The target was a DUF5082 domain-containing protein.

Target sequence: MGNNEFKCINAIRKVEEEWNRTEEELKMEMKKLENRMHQIHDQFCFTKQNIEMMEEEVTYFSKTMESTDSLSDYFQELSDVYEELNSDYYGELAHIEEIYQLKQKELQLVSEKYAKDIARLRKELYVEN

Starting antibody Fv, numbered sequentially along each chain: VH: EVQLVESGGGLVQPGRSLRLSCTASGFTFSFSAMSWVRQAPGKGLEWVAEIGSPGMGSHTEYAESVKGRFTISRDDSKSIVYLQMNSLRTEDTALYYCTRLKLPRDSGGGKYYDAMDVWGKGTTVTVSS VL: DIQMTQSPSSVSASVGDRVTITCRASQSIYSDLNWYQQKPGKAPKLLIYAASSLQSGVPSRFSGSGSGTDFTLTISSLQPEDFASYFCQQGFRHPWTFGGGTKVEME

Modelled complex:
């Protein structure tokens, strides 16, 4: 009689411990993704600022040198670099957001699974009493 | 179906406050950046505020005309964006639209831009003595 | 702030006409330009993003071109539902700014 109650209580405790560990692992992975998104965003902003500064410098030299033909290729190179920066940035963001969404869904499913398991074990405890 | 529905507009005196709400449905709200755009009677469009997705830390940006007076926020559990408008002025009189910025994954692997691909019907704010 | 100058402010046209609207930025915005349509009493609708990319569900008679500072929206054969106001918007740097609009109305 008391032995069965003790087994049910211990089973509930084991499920709760597994639940907490699994959620902590998922949350840690999600935090790493958030940090990576922030890193990518900071790199994008920094590189975009550098492109803007380079364009301002070339514009200034163009006015000083009175020669526009030799610098048109340089403006085109800046445009090509900016397009590549955009493609890389938004491509990486899209990829990370997809993985993050999968982790959020997994976290929700994990919570539903363990909550059901605990509810079942508690029902078994009451029935035996 | 993707929808944005604004509410909370009304007639208020200068110096008073209003809180606008925007309820989103039909898409994964937590992965989108959201913004507010206003249109004064007979005038053009003016961007007001923006809030990024939670994955990017929910960063906020404001138009200079509203900085320090307006606060954008989001509740991802309810899929709602808020605009708290304090110290209202007569020049804040406008139709206020809630907008969604294009999701990174909706743009494929190519260029992405801060384009507002979903708009609500708007809510009217009138600031008059 | 990046200023967007849109012209003309209005155009009178007939169904079947080719309509061209221009937008000029006060500095280079590369290809970070969006076009919106707004019908009376309705919210704006995205037509073109990234200067030339057609938004899903937008008819192919709409096209965009340009880069840098000078941009064009073209309606190749105006339809009755195209009588509306059109706005450009730069997405290069906050604050996002709009052109003053172009009203396309029936002649």
């Amino acid at each position: 009689m008391g032995n069965n109650e003790f087994k049910c209580i211990n089973a509930i405790r084991k499920v709760e411990e597994e639940w907490n560990r699994t959620e902590e692992e998922l949350k840690m992975e999600m935090k790493k993704l958030e940090n990576r998104m922030h890193q990518i965003h900071d790199q994008f902003c920094f590189t975009k600022q550098n492109i803007e500064m380079m364009e301002e410098e070339v514009t200034y030299f163009s006015k000083t040198m009175e020669s526009t033909d030799s610098l048109s290729d340089y403006f085109q190179e800046l445009s090509d670099v900016y397009e590549e920066l955009n493609s890389d940035y938004y491509g990486e963001l899209a990829h990370i957001e997809e993985i993050y969404q999968l982790k959020q869904k997994e976290l929700q499913l994990v919570s539903e699974k363990y909550a059901k398991d605990i509810a079942r074990l508690r029902k078994e405890l009451y029935v035996e009493n | 179906e993707v929808q944005l529905v604004e509410s909370g507009g009304g007639l208020v005196q200068p110096g008073r406050s209003l809180r606008l709400s925007c309820t989103a449905s039909g898409f994964t709200f937590s992965f989108s950046a959201m913004s507010w755009v206003r249109q004064a009677p007979g005038k053009g469009l003016e961007w007001v505020a923006e809030i990024g997705s939670p994955g990017m830390g929910s960063h906020t940006e404001y138009a200079e005309s509203v900085k320090g007076r307006f606060t954008i926020s989001r509740d991802d559990s309810k899929s709602i964006v808020y605009l708290q408008m304090n110290s209202l002025r007569t020049e804040d009189t406008a139709l206020y639209y809630c907008t969604r910025l294009k999701l990174p994954r909706d743009s494929g692997g190519g260029k992405y831009y801060d384009a507002m691909d979903v708009w609500g019907k708007g809510t009217t704010v009138t600031v008059s003595s | 702030d990046i200023q967007m100058t849109q012209s003309p402010s209005s155009v009178s046209a007939s169904v079947g006409d080719r309509v061209t609207i221009t937008c000029r930025a006060s500095q280079s915005i590369y290809s970070d330009l969006n076009w919106y349509q707004q019908k009376p009493g309705k919210a704006p609708k995205l037509l073109i993003y990234a200067a030339s990319s057609l938004q899903s569900g937008v008819p192919s008679r709409f096209s965009g071109s340009g880069s840098g500072t000078d941009f064009t929206l073209t309606i190749s054969s105006l339809q009755p539902e195209d009588f509306a106001s059109y706005f450009c918007q730069q997405g290069f740097r906050h604050p996002w700014t709009f052109g003053g609009g172009t009203k396309v109305e029936m002649e």

All structures and binding effects described here were predicted by computation, and none was measured.

The first variant carried heavy-chain L103M, at a CDR-H3 leucine with no stable contact to the target. It underperformed its parent, the starting design, in silico and was dropped. The complex could not be modelled reliably, so the contacts offered no explanation.

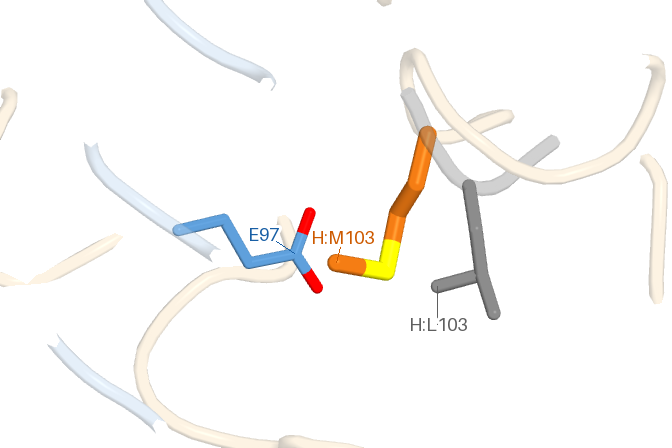
Heavy-chain L103M beside target E97, with the old side chain in gray, the new in orange and the target in blue. These views use one predicted model apiece and draw its polar contacts as dashes; the text counts only contacts that most of the models share.

Light-chain Y30T replaced a CDR-L1 tyrosine that lay against target I51, L78, S79 and Y82 and hydrogen-bonded to E55. The variant was a far poorer predicted binder, and the parent stayed. No dependable binding geometry emerged. Threonine retains a hydroxyl, but probably lacked the reach and broad surface of the aromatic ring.

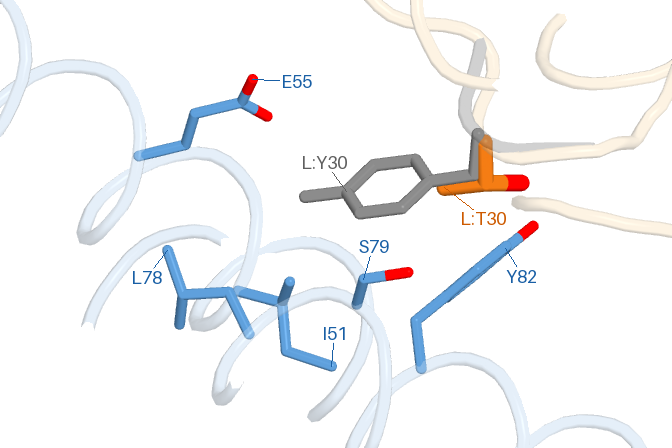
Light-chain Y30T overlaid on the parent's pose, with target I51, E55, L78, S79 and Y82.

Heavy-chain M56V+Y112S shortened a CDR-H2 methionine that touched target M37, H41 and L93, and a CDR-H3 tyrosine that rested on target Y90. The pair was predicted to be deleterious and was discarded. Its placement on the target was uncertain. Lost packing surface was a plausible cause, though neither mutation could be singled out.

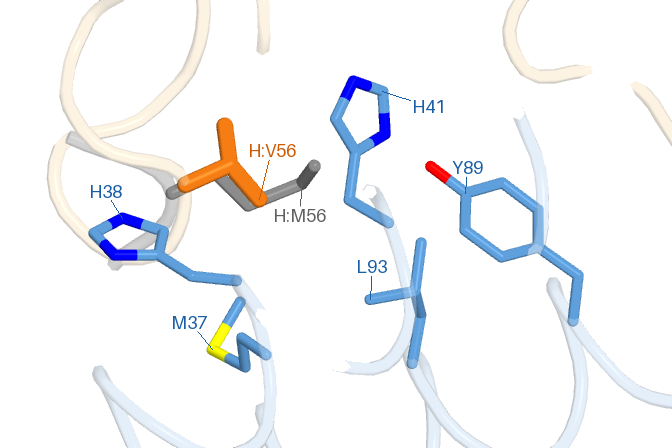
Heavy-chain M56V overlaid on the parent's pose, with target M37, H38, H41, Y89 and L93.

Heavy-chain D114P + light-chain S28R changed a CDR-H3 aspartate that grazed target Y90 and a CDR-L1 serine that scarcely reached target E55. This variant outperformed the parent in silico and replaced it. The proline and heavy-chain L103 now both packed against target Y90. The arginine formed a salt bridge with target E55, lay against F75 and hydrogen-bonded to S79. Nonpolar packing around the tyrosine, charge pairing or both may have contributed.

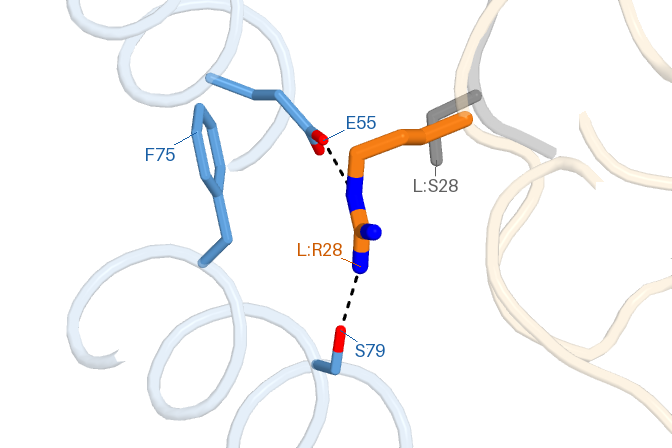
Light-chain S28R with target E55, F75 and S79.

Heavy-chain K102T removed a CDR-H3 lysine that formed a salt bridge with target E97. The mutation was expected to enhance affinity and was carried forward. Threonine made no lasting contact, but the antibody shifted. Heavy-chain H59 met target H41, heavy-chain F31 exchanged target E97 for Q104, and light-chain Y30 hydrogen-bonded to the backbone of target S79. Light-chain R28 lost its bridge to target E55. The new seating apparently outweighed the lost ion pairs, which often contribute little when exposed to water.

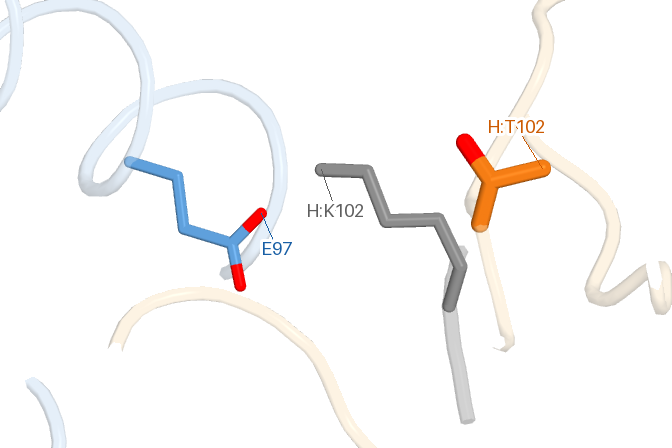
Heavy-chain K102T with target E97.

Heavy-chain F31Y+L103I altered the CDR-H1 phenylalanine lying on target Y100, Q101 and Q104, and the leucine on target Y90. The result was a poorer predicted binder and was not kept. In a shifted pose, the tyrosine retained only target Q101 and the isoleucine had no steady partner. An added hydroxyl or branching nearer the backbone may have disturbed the fit, and salt bridges gained elsewhere did not appear to compensate.

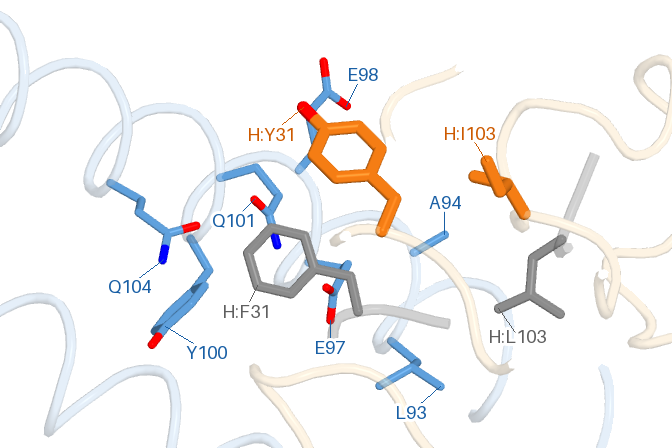
Heavy-chain F31Y+L103I with target L93, A94, E97, E98, Y100, Q101 and Q104.

Light-chain R28Q+Y30I replaced an arginine that now only skimmed target Q76 and S79, and a tyrosine that hydrogen-bonded to target S79 and D80 while contacting S79 and E83. The variant underperformed by a wide margin in silico and was dropped. Glutamine hydrogen-bonded to target Q76, and isoleucine preserved the packing but none of the tyrosine's hydrogen bonds. Light-chain D32 also approached the like-charged target E83. Together with Y30T, this suggested that the position needed a hydroxyl held out on a ring.

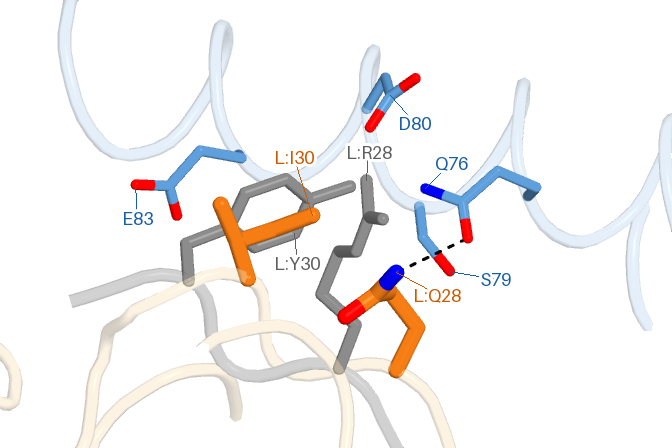
Light-chain R28Q+Y30I with target Q76, S79, D80 and E83.

Light-chain R28H changed only the arginine at the fringe of target Q76 and S79. It was predicted to be neutral, and the parent was retained. Histidine merely brushed target S79, suggesting that this position had contributed little since the antibody shifted.

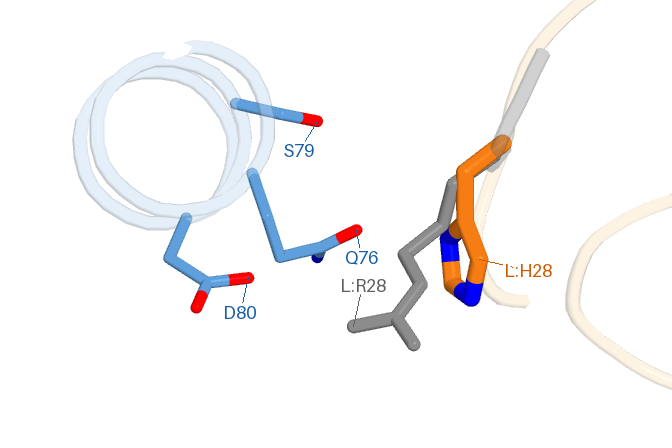
Light-chain R28H with target Q76, S79 and D80.

Heavy-chain F31N+K111I exchanged the phenylalanine on target Y100, Q101 and Q104, along with a CDR-H3 lysine that paired with target E83 and touched S87. The combination was expected to reduce affinity and was set aside. Asparagine engaged only target Q101, with a hydrogen bond, while isoleucine hardly reached E83 and N86. The pose moved, and heavy-chain L103 left target Y90. Either reduced nonpolar surface or the missing charge could have been responsible.

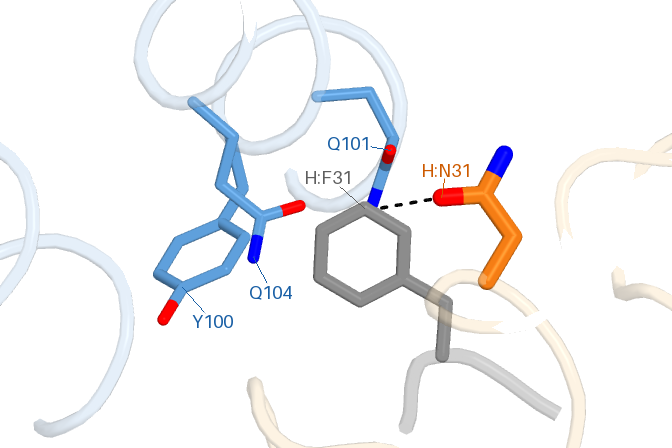
Heavy-chain F31N with target Y100, Q101 and Q104.

Heavy-chain M56V + light-chain R28S revisited the methionine on target M37, H41 and L93 and the arginine loosely adjoining Q76 and S79. The variant matched the parent in silico and was not adopted. Valine kept target H41 and L93 and added a backbone hydrogen bond to H41, while serine made no stable contact. This tolerance pointed to heavy-chain Y112S as the likelier liability in M56V+Y112S, although the parent had since changed.

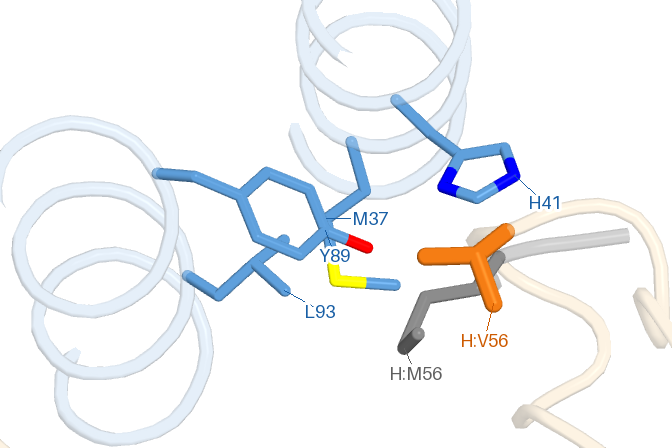
Heavy-chain M56V with target M37, H41, Y89 and L93.

Heavy-chain G55K + light-chain F92N involved a CDR-H2 glycine whose backbone hydrogen-bonded to target H38, and a CDR-L3 phenylalanine that covered target Y82 and E83, its backbone bonding to N86. The pair was predicted to be strongly deleterious and was rejected. Lysine gained a salt bridge to target E34 and contacts with M37 and Y100, but asparagine made only a backbone hydrogen bond to target K48. Loss of the aromatic packing seemed the likelier cause, though neither mutation was tested alone.

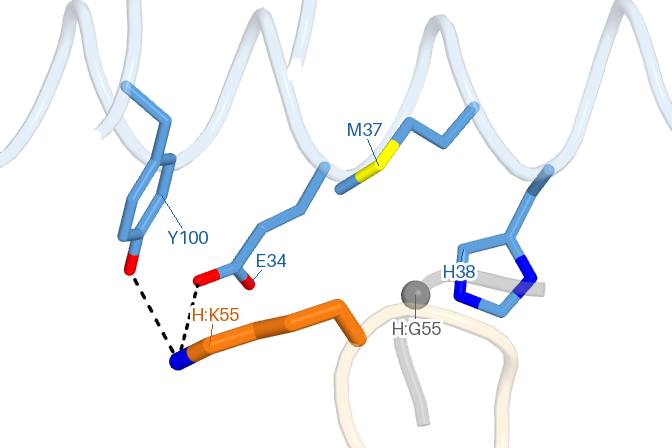
Heavy-chain G55K with target E34, M37, H38 and Y100.

Heavy-chain F31I+G57Q changed the phenylalanine on target Y100, Q101 and Q104 and a CDR-H2 glycine in marginal contact with H38. This better predicted binder became the parent. Isoleucine settled against target E97, Y100 and Q101, and glutamine both packed against and hydrogen-bonded to H38. Heavy-chain G55 also bonded backbone to backbone with that histidine. Fuller engagement of target H38, with nonpolar packing preserved in CDR-H1, may have explained the joint gain.

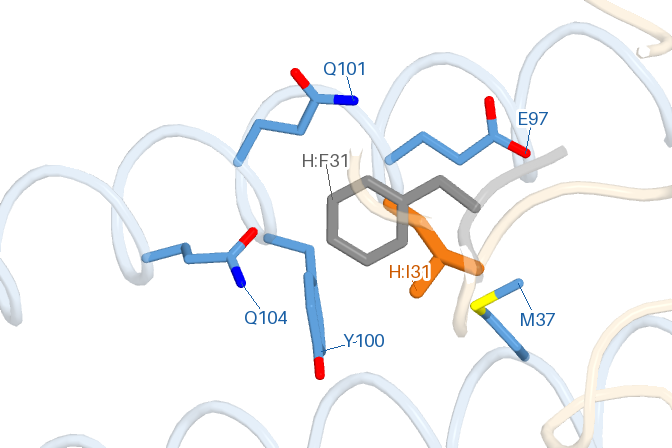
Heavy-chain F31I with target M37, E97, Y100, Q101 and Q104.

Heavy-chain Q57S + light-chain R28E shortened the new glutamine on target H38 and reversed the charge of the arginine bordering Q76 and D80. Predicted binding was essentially unchanged, so the parent stood. Serine still hydrogen-bonded to target H38, and glutamate only grazed S79. The hydrogen bond may therefore have mattered more than the glutamine's length.

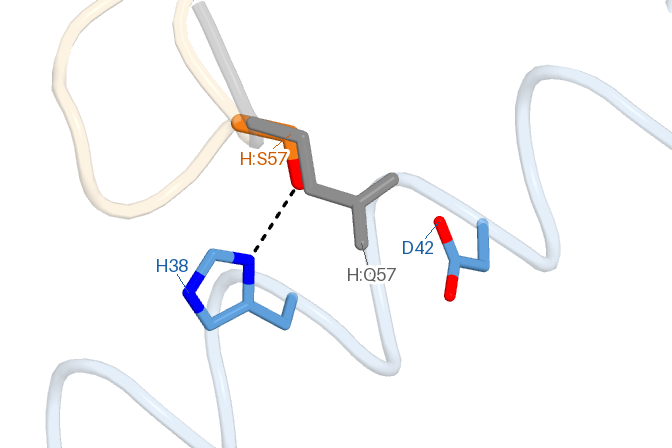
Heavy-chain Q57S with target H38 and D42.

Heavy-chain Y112L replaced the tyrosine that by now spanned target Y90, G91 and A94. It underperformed in silico and was not retained. Leucine reached only target Y90, and a salt bridge between heavy-chain E61 and target K48 disappeared, although neighbouring loop residues gained contacts. The flat ring probably covered the small glycine and alanine of the target helix better than a branched side chain could.

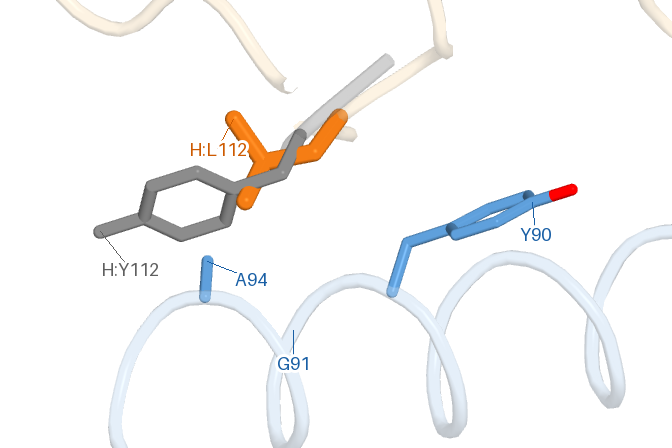
Heavy-chain Y112L with target Y90, G91 and A94.

Heavy-chain G55A + light-chain R28T modified the glycine bonded to the backbone of target H38 and the arginine at the edge of Q76 and D80. The pair was predicted to be neutral and was not taken up. Alanine traded the backbone bond for packing against target E34 and M37, perhaps an even exchange, while threonine made only glancing contact with S79.

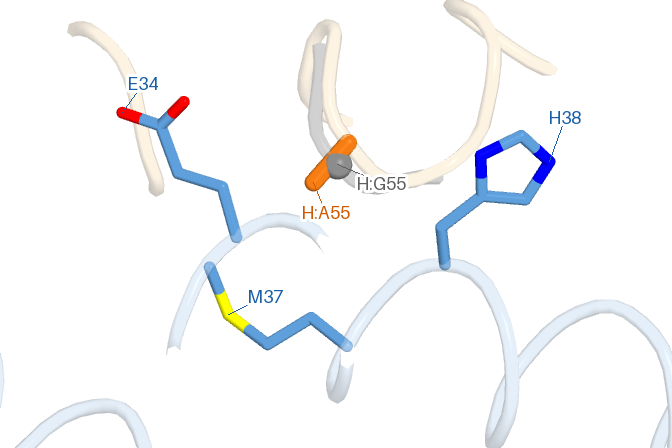
Heavy-chain G55A with target E34, M37 and H38.

The best design overall combined heavy-chain F31I+G57Q+K102T+D114P with light-chain S28R. It was a far better predicted binder than the starting antibody, and its interface was modelled with confidence.

Final sequence: VH: EVQLVESGGGLVQPGRSLRLSCTASGFTFSISAMSWVRQAPGKGLEWVAEIGSPGMQSHTEYAESVKGRFTISRDDSKSIVYLQMNSLRTEDTALYYCTRLTLPRDSGGGKYYPAMDVWGKGTTVTVSS VL: DIQMTQSPSSVSASVGDRVTITCRASQRIYSDLNWYQQKPGKAPKLLIYAASSLQSGVPSRFSGSGSGTDFTLTISSLQPEDFASYFCQQGFRHPWTFGGGTKVEME

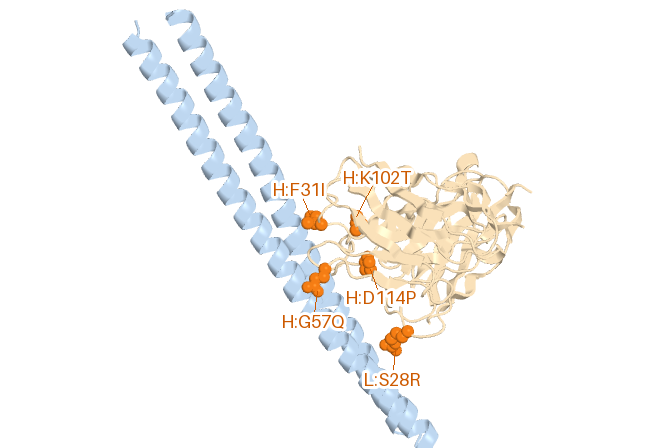
The final complex, with the target in pale blue, the antibody in pale orange and the mutated side chains as orange spheres.

Against this helical surface, the predictions favored aromatic side chains at light-chain Y30, with its hydroxyl available to target S79 and D80, at heavy-chain Y112, across target Y90, G91 and A94, and probably at light-chain F92, on target Y82 and E83. Nonpolar heavy-chain residues completed the packing: L103 and P114 around target Y90, I31 against target Y100 and Q101, and methionine or valine at position 56 against target H41 and L93. The favored designs also offered target H38 a hydrogen-bonding side chain at heavy-chain 57, kept heavy-chain K111 opposite target E83, and had threonine rather than lysine at heavy-chain 102. Light-chain 28 tolerated varied side chains once the pose had shifted.

The predictions argued against shrinking the aromatic anchors at light-chain 30 and 92 and heavy-chain 112, against even conservative replacement of heavy-chain L103, and against accepting new salt bridges at the expense of established packing.